Substitutions in an antibody Fv against a STAS domain protein

The target is a STAS domain-containing protein from Nitrincola: MSKAEAGIQVIPVAGDLLFSTVVEKRAALLSQIKQFQGPCQLDFSAVGRVDSSALSLWFCCERLALAKGIELTAINTPEDLLAIARLVGVEENLH

The starting Fv, numbered sequentially along each chain: VH: EVQLVESGGGLVQPGGSLRLSCAASEFTFSSFSMSWVRQAPGKGLEWVSVINTSGRTFYADSVKGRFTISRDNSKNTLYLQMNSLRAEDTGVYYCARDFHGVLNYWGQGTLVTVSS VL: DIQMTQSPSSLSASVGDRVTITCQASQDIWDDLNWYQQKPGKAPKLLIFDVDELQTGVPSRFSASGSGTDFTFTISSLQPEDIATYYCHQSYSLPTTFGQGTRLEIK

Structure prediction before any mutation:
């Protein structure tokens, strides 16, 4: 059950999450998290290809959320991103 | 507020051993990586070791094979076992809460002096 | 290992001055650059993470910028309580490393 039904803000993440694309997506995503101030979910359902930079992007969002006291979760996480997270021992953070 | 309290420092001769502890409270200890960082007197900061939430450990080259980081999540406690101590290991040892590489809270530190 | 070089190693400034400290990484560290404050006799305290994000409770006179290898930390209007040593820190790769520190004093 997603937290969207409890008044949680759902932020869509779309497109490829690769070294070539995440820089611009980082700025936009962090701005959206700051703007909402409350519990957030990142919805990865529209994400295409991923590489290890996708995990770095997620960590950046998690650090911001922690600093601002915002609960942040991931939904619809791509299997390729879960596999990358598994290799470094952080898969549970992406469910 | 997050609290980290180090203990176990002291005076020890070269070749000796010490075990440092860091008692954590006011956060979910098992959800964070934990790091040790040291500071020689009058010097800068040197990262020593990290243990992540899955129990994987990593060490600075200067301490590999001599130091062992560990954690007991049931006791909210981080440890550093220091063996084969050398004079260059002298310094204040801080534990820090580590969130994806960022050390967002630090303890007060415990002094380790390695001297004949 | 990634070397972090801070400039200057020390400085004195007056209350109200704008203070700038620079940090250079020996290789591209992306945005994985953090700043810590260590007041005399105290533990380090995180001020800024991921280049320019202020940690909770840090006054807005602290700011930072940069990317890649070149980073800048700024205190817009120096206050007496800002006497400290400031460290940059790369969290890009292990071993994570700190700059040598910049000791800031008030004239």
């Amino acid at each position: 059950m997603s937290k969207a039904e409890a008044g949680i803000q759902v932020i869509p993440v779309a497109g490829d999450l690769l070294f070539s694309t995440v820089v611009e997506k980082r700025a936009a995503l962090l701005s959206q998290i700051k703007q909402f101030q409350g519990p957030c979910q990142l919805d990865f359902s529209a994400v295409g290809r991923v590489d290890s930079s996708a995990l770095s992007l997620w960590f950046c969002c998690e650090r911001l959320a922690l600093a601002k006291g915002i609960e942040l979760t991931a939904i619809n996480t791509p299997e390729d991103l879960l596999a990358i997270a598994r290799l470094v021992g952080v898969e549970e953070n992406l469910h | 507020e997050v609290q980290l309290v180090e203990s176990g420092g002291g005076l020890v001769q070269p070749g000796g051993s010490l075990r440092l502890s860091c008692a954590a409270s006011e956060f979910t200890f098992s959800s964070f990586s934990m790091s040790w960082v040291r500071q020689a007197p009058g010097k800068g900061l040197e990262w020593v070791s990290v243990i992540n939430t899955s129990g994987r450990t990593f060490y600075a080259d200067s301490v590999k094979g001599r130091f062992t980081i560990s954690r007991d999540n049931s006791k909210n406690t981080l440890y550093l076992q220091m063996n084969s101590l050398r004079a260059e290991d002298t310094g204040v040892y801080y534990c820090a809460r580590d969130f994806h590489g960022v050390l967002n809270y630090w303890g007060q530190g415990t002094l380790v002096t390695v001297s004949s | 290992d990634i070397q972090m070089t801070q400039s200057p190693s020390s400085l004195s400034a007056s209350v109200g001055d704008r203070v700038t400290i620079t940090c250079q990484a020996s290789q591209d560290i992306w945005d994985d650059l953090n700043w810590y404050q260590q007041k005399p006799g105290k533990a380090p305290k995180l001020l800024i993470f991921d280049v320019d994000e202020l940690q909770t409770g840090v006054p807005s006179r602290f700011s930072a910028s940069g990317s890649g290898t070149d980073f800048t930390f700024t205190i817009s209007s120096l206050q007496p309580e800002d006497i400290a040593t400031y460290y940059c820190h790369q969290s890009y790769s292990l071993p994570t490393t700190f700059g040598q520190g910049t000791r800031l004093e008030i004239k």

Every structure and change in binding described here is a computed prediction, with nothing measured.

What happens if we make VH Asn104→Ser and VL Asp50→Glu in the starting design, our template until something improves on it? Asn104, in CDR-H3, only grazes the target's Leu66, while Asp50, in CDR-L2, lies against its Arg63 and forms a salt bridge. The variant is far less likely to bind, by the model, and has no reliable pose. Glutamate keeps the charge, so its extra length may be the trouble, though the serine could also be responsible.

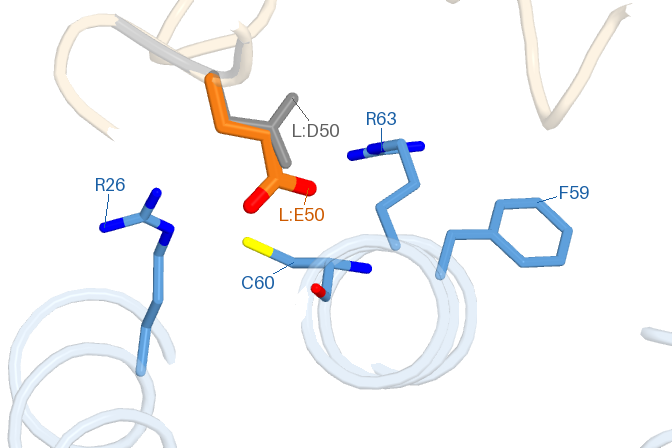
VL Asp50→Glu, overlaid on the template's pose near target Arg26, Phe59, Cys60 and Arg63, with the old side chain gray, the new one orange and the target blue. The close-ups each come from a single predicted structure, whose polar contacts are dashed; the text counts only contacts that most of the models share.

How about VL Asp50→Leu, together with VH Thr53→Ser in CDR-H2? Asp50 pairs with Arg63, and Thr53 brushes the target's Gly89 and Glu92. This step is expected to hurt badly, and the Fv cannot be placed with confidence. Leucine cannot make a salt bridge. Both results suggest a need for a short acid here, but neither tests the position alone.

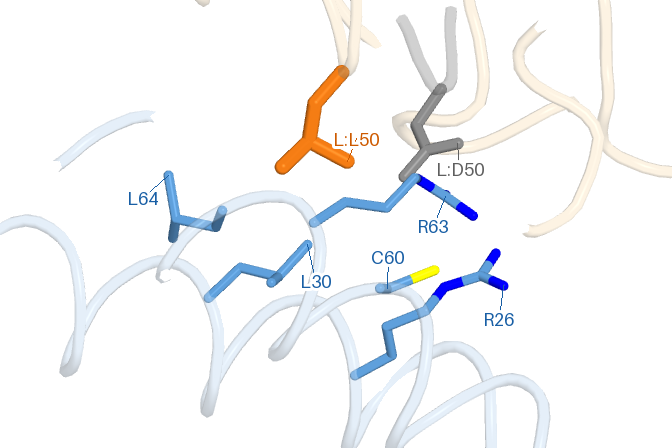
VL Asp50→Leu beside target Arg26, Leu30, Cys60, Arg63 and Leu64.

What do VH Phe99→Asn and VH Val102→Thr do in CDR-H3? Phe99 rests on the target's helical residues Glu62, Arg63 and Leu66, and Val102 also leans on Arg63. By the model, binding becomes much less likely, with no dependable pose. Both substitutions put polar groups where hydrocarbon met the helix, which probably weakens the packing.

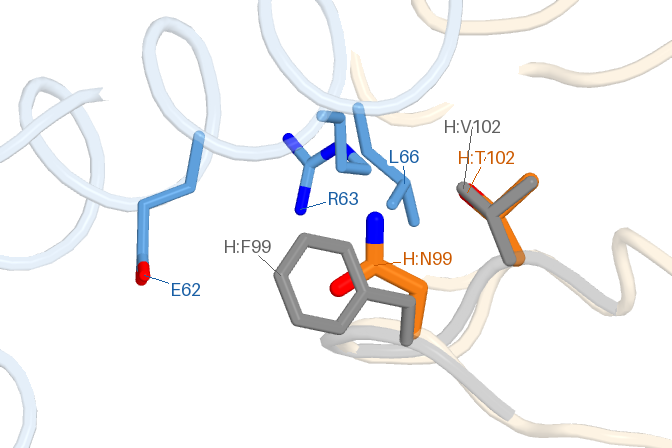
VH Phe99→Asn and Val102→Thr, overlaid on the template's pose near target Glu62, Arg63 and Leu66.

Suppose we combine VH Arg97→Asp with VL Glu53→Ser? Arg97, at the base of CDR-H3, just reaches the target's Leu66, and Glu53, in CDR-L2, makes a salt bridge with its Lys34. The pair is expected to hurt greatly and leaves the pose uncertain. Serine gives up the charge pairing, and reversing the charge at VH 97 might disturb the loop, so either could be the cause.

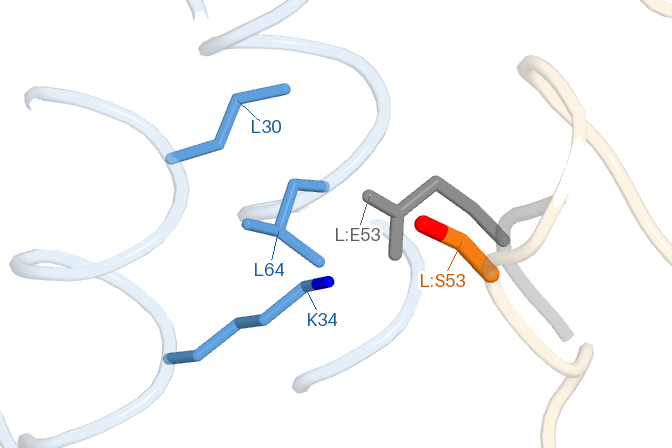
VL Glu53→Ser near target Leu30, Lys34 and Leu64.

What does VH Asn52→Val do by itself? This CDR-H2 asparagine has only a glancing contact with the target's Val88. The model makes the variant less likely to bind. Valine finds no lasting contact, and so small a loss hardly explains the result. Perhaps the amide matters, since a valine side chain cannot hydrogen bond.

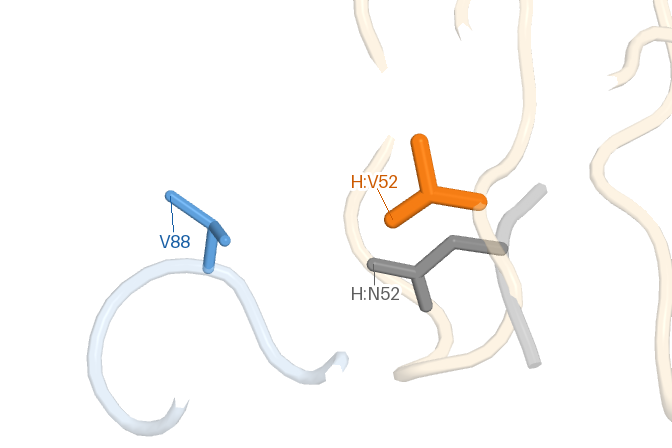
VH Asn52→Val beside target Val88.

And next door, what about VH Thr53→Lys? The threonine sits at the fringe of the target's Gly89 and Glu92. This is expected to make little difference, and the template stays. Lysine does reach the target's Asn93 with a hydrogen bond, but an exposed bond competes with water and may be worth little.

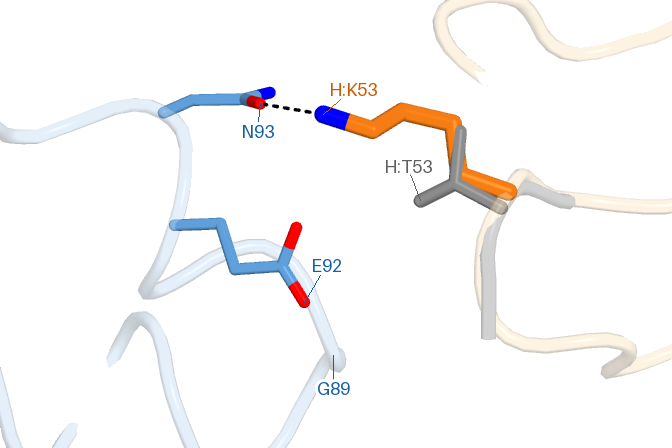
VH Thr53→Lys near target Gly89, Glu92 and Asn93.

Now take two ring exchanges, VH His100→Tyr and VL Trp30→Phe: which way do they go? His100, in CDR-H3, contacts the target's Phe59, Glu62 and Arg63, hydrogen bonding to Glu62 and, through its own backbone, to Arg63. Trp30, in CDR-L1, covers the target's Phe19 and Val22. Together they are expected to hurt. Tyr100 keeps both hydrogen bonds, adds one to Asn93, and trades packing on Arg63 for Val90, while Phe30 holds only Phe19. The tyrosine may fit less well despite its extra bond, but the two effects cannot be separated.

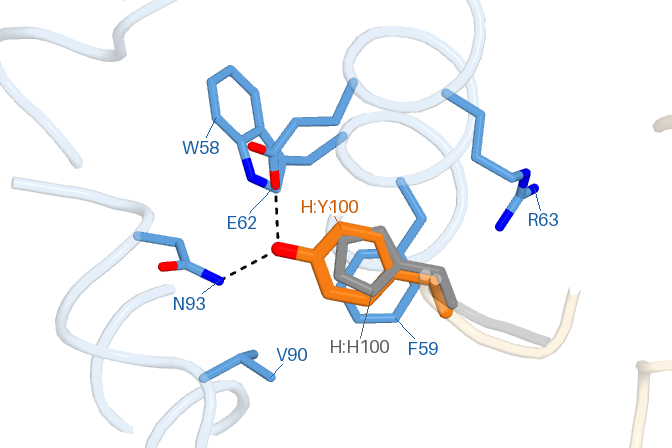
VH His100→Tyr among target Trp58, Phe59, Glu62, Arg63, Val90 and Asn93.

What if VH Phe99→Asn is made alone? The ring, remember, spans the target's Glu62, Arg63 and Leu66. The design is far less likely to bind, by the model, and again lacks a trustworthy pose. This substitution is therefore enough for a large predicted loss, probably because an amide is a poor partner for Leu66 and the hydrocarbon stem of Arg63.

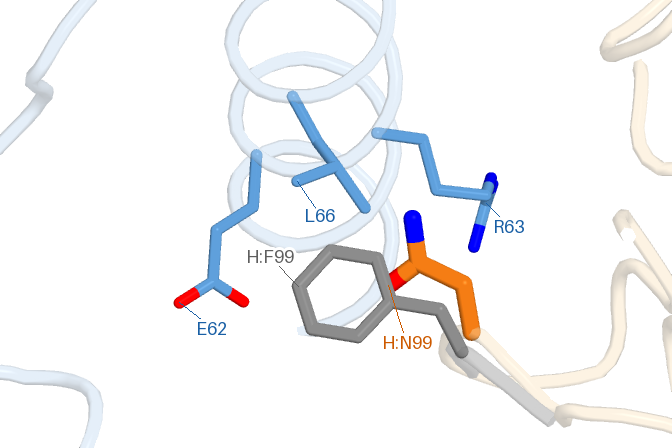
VH Phe99→Asn beside target Glu62, Arg63 and Leu66.

How do two substitutions that keep their charge fare, VH Arg56→Lys and VL Asp32→Glu? Arg56, in CDR-H2, hydrogen bonds to the backbone of the target's Leu87, and Asp32, in CDR-L1, lightly touches Arg63. They are expected to help, and both enter the template. Lys56 keeps the backbone bond and also settles against Val88, while Glu32 skims the target's Ser56 and Arg63. The added packing is a plausible reason, though neither substitution is tested separately.

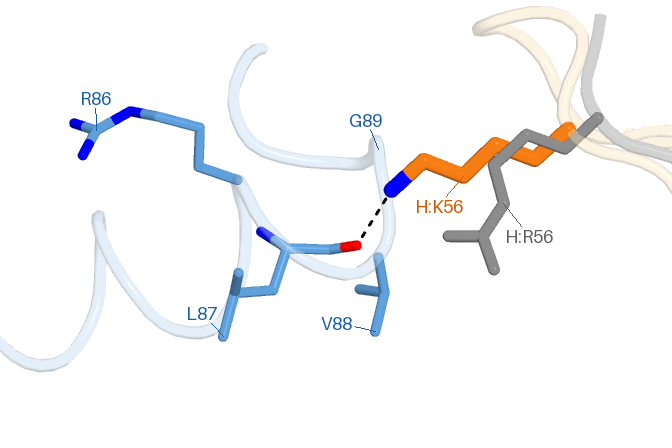
VH Arg56→Lys near target Arg86, Leu87, Val88 and Gly89.

On this template, what comes of VH Phe99→Asn with VL Glu53→Tyr? Phe99 still lies across the target's Glu62, Arg63 and Leu66, and Glu53 pairs with Lys34. The model finds binding far less likely and settles on no convincing pose. Asn99 could account for that unaided, so we learn little about the tyrosine.

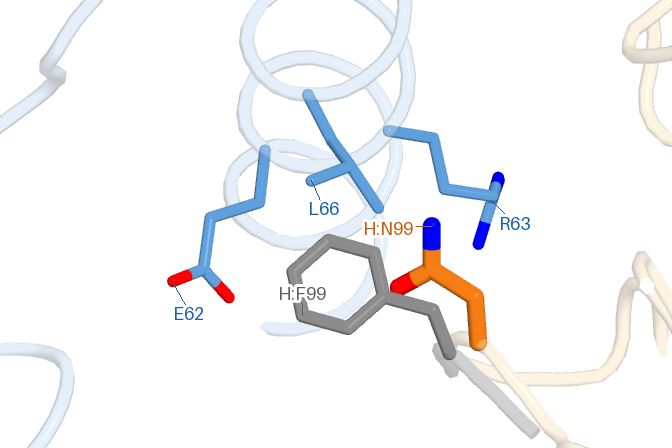
VH Phe99→Asn with target Glu62, Arg63 and Leu66.

What should we expect from VH Arg97→Lys and VL Asp31→Thr? Arg97 is marginally in touch with the target's Leu66, while Asp31, in CDR-L1, lies against Arg26 and forms a salt bridge with it. This combination is expected to hurt. Lys97 makes no consistent contact, and Thr31 stays against Arg26 without the charge pairing. Nearby, VL Trp30 gains the target's Val23, Arg26 and Ser56 but loses Ser53. Threonine may offer too little in exchange for the salt bridge, or the lysine may carry the cost.

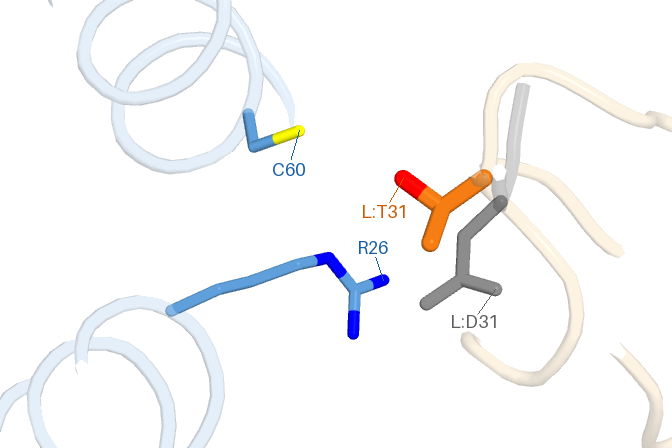
VL Asp31→Thr near target Arg26 and Cys60.

What about VL Asp31→Trp on its own? The same salt bridge to the target's Arg26 is at stake. By the model, this design is more likely to bind, and it becomes the template. The indole spreads over the target's Val22, Val23, Arg26, Ser56, Leu57 and Cys60, although VH His100 loses its packing on Arg63. Covering this largely nonpolar patch between helices apparently outweighs the lost charge pair.

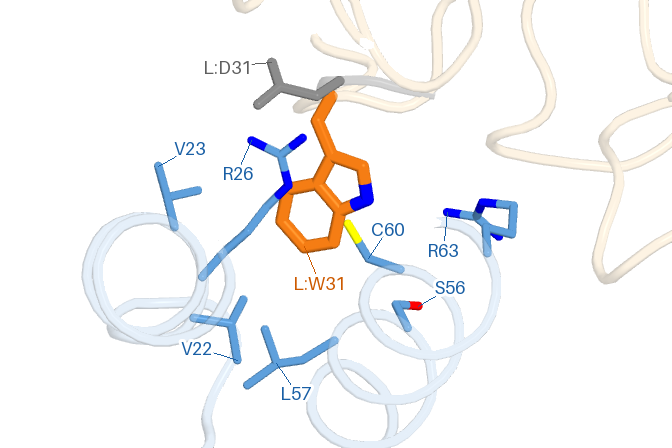
VL Asp31→Trp among target Val22, Val23, Arg26, Ser56, Leu57, Cys60 and Arg63.

Where do VH Asn52→Val and VL Glu53→Tyr take us? In the current template, Asn52 hydrogen bonds to the backbone of the target's Val88, and Glu53 retains its salt bridge to Lys34. The variant is less likely to bind, by the model. Val52 touches Gly89, and Tyr53 lies along Leu30, Lys34 and Leu64, so two polar interactions have been exchanged for packing. Since Val52 was already unfavorable alone, the tyrosine's share is unclear.

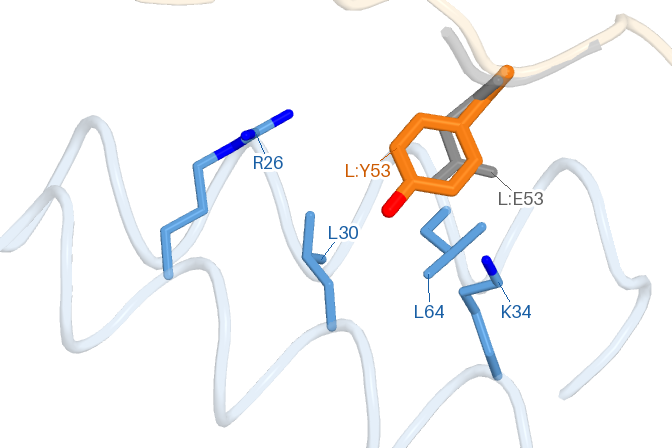
VL Glu53→Tyr near target Arg26, Leu30, Lys34 and Leu64.

What follows from VH Phe99→Asn with VL Trp31→Met? Phe99 meets the target's Glu62, Arg63 and Leu66, and Trp31 covers the patch around Arg26. The pair is expected to hurt severely. Asn99 keeps only Arg63, and Met31 only Arg26. VH His100 stops packing against Glu62, and VL Trp30 exchanges the target's Phe19 and Ser53 for Cys60. Methionine seems too slender to replace the indole, but Asn99 clouds the comparison.

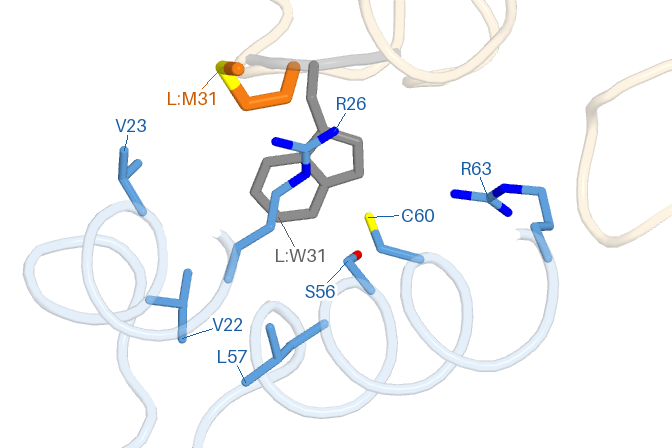
VL Trp31→Met near target Val22, Val23, Arg26, Ser56, Leu57, Cys60 and Arg63.

And if we pair VH Phe99→Val with VL Trp30→Phe? Phe99 has its usual partners, Glu62, Arg63 and Leu66, and Trp30 now contacts the target's Phe19, Val22 and Ser53. This step is expected to help, and the template takes both substitutions. Val99 holds Arg63 and Leu66, Phe30 sits against Phe19 and Val23, and VH His100 gives up its packing on Glu62. The contacts do not explain the gain, and neither substitution can claim it alone. Still, VH 99 appears to need nonpolar character more than a ring. Phe30, earlier part of an unfavorable pair, now has Trp31 beside it and no Tyr100.

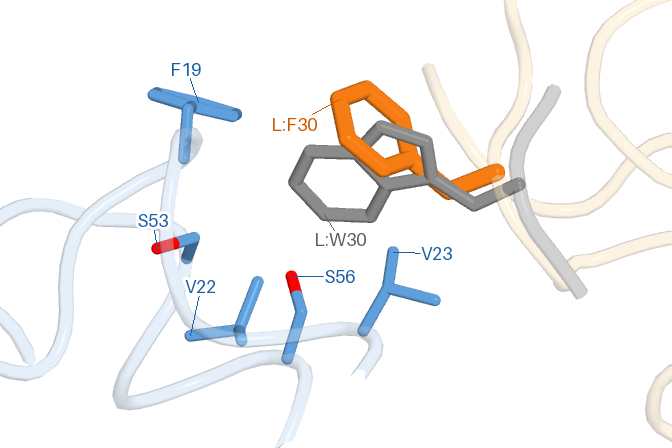
VL Trp30→Phe near target Phe19, Val22, Val23, Ser53 and Ser56.

What is the effect of VL Thr56→Ala? This CDR-L2 threonine hydrogen bonds to the backbone of the target's Ala67. The design is about as likely to bind as before, by the model, so the template is unchanged. Alanine has no persistent contact, which suggests that this bond contributes little.

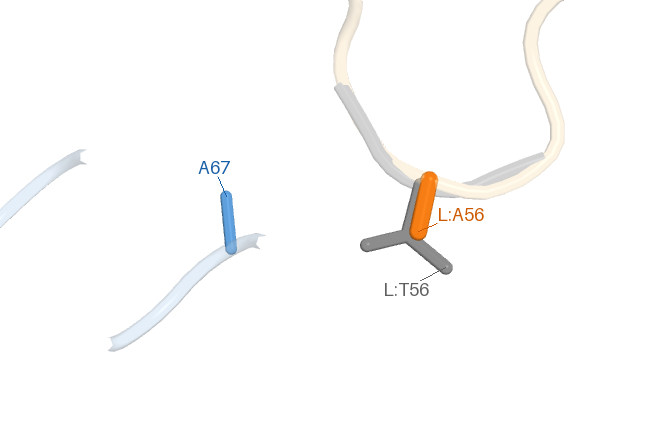
VL Thr56→Ala beside target Ala67.

The best design thus carries VH Arg56→Lys and Phe99→Val, with VL Trp30→Phe, Asp31→Trp and Asp32→Glu. By the model, it is far more likely to bind than the starting Fv, and its interface is confidently predicted.

Its sequence: VH: EVQLVESGGGLVQPGGSLRLSCAASEFTFSSFSMSWVRQAPGKGLEWVSVINTSGKTFYADSVKGRFTISRDNSKNTLYLQMNSLRAEDTGVYYCARDVHGVLNYWGQGTLVTVSS VL: DIQMTQSPSSLSASVGDRVTITCQASQDIFWELNWYQQKPGKAPKLLIFDVDELQTGVPSRFSASGSGTDFTFTISSLQPEDIATYYCHQSYSLPTTFGQGTRLEIK

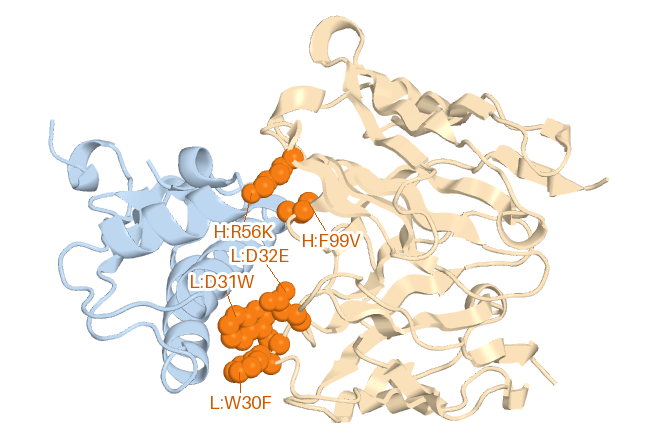
The whole complex, with the target pale blue, the Fv pale orange and the side chains that differ from the start as orange spheres.

So what does this target want? The predictions favor a broad aromatic side chain, tryptophan at VL 31, on the patch formed by Val22, Val23, Arg26, Ser56, Leu57 and Cys60, with VL Phe30 alongside on Phe19. They favor nonpolar cover for the helix carrying Arg63 and Leu66, supplied by VH Val99 and Val102, and by VH Phe32 and VL Phe49, which were never varied.

Around that packing, the favored design keeps specific polar partners: VL Asp50 for Arg63, VL Glu53 for Lys34, VH His100 for Glu62, and VH Asn52, Ser54 and Lys56 for the target backbone from Leu87 to Gly89. The clearest things to avoid are asparagine at VH 99 and valine at VH 52. Replacing VL Asp50, VL Glu53, VH Arg97 or VH His100 also looks risky, though that evidence comes only from paired substitutions. Gaining a hydrogen bond at VH 53 or losing one at VL 56 is expected to matter little.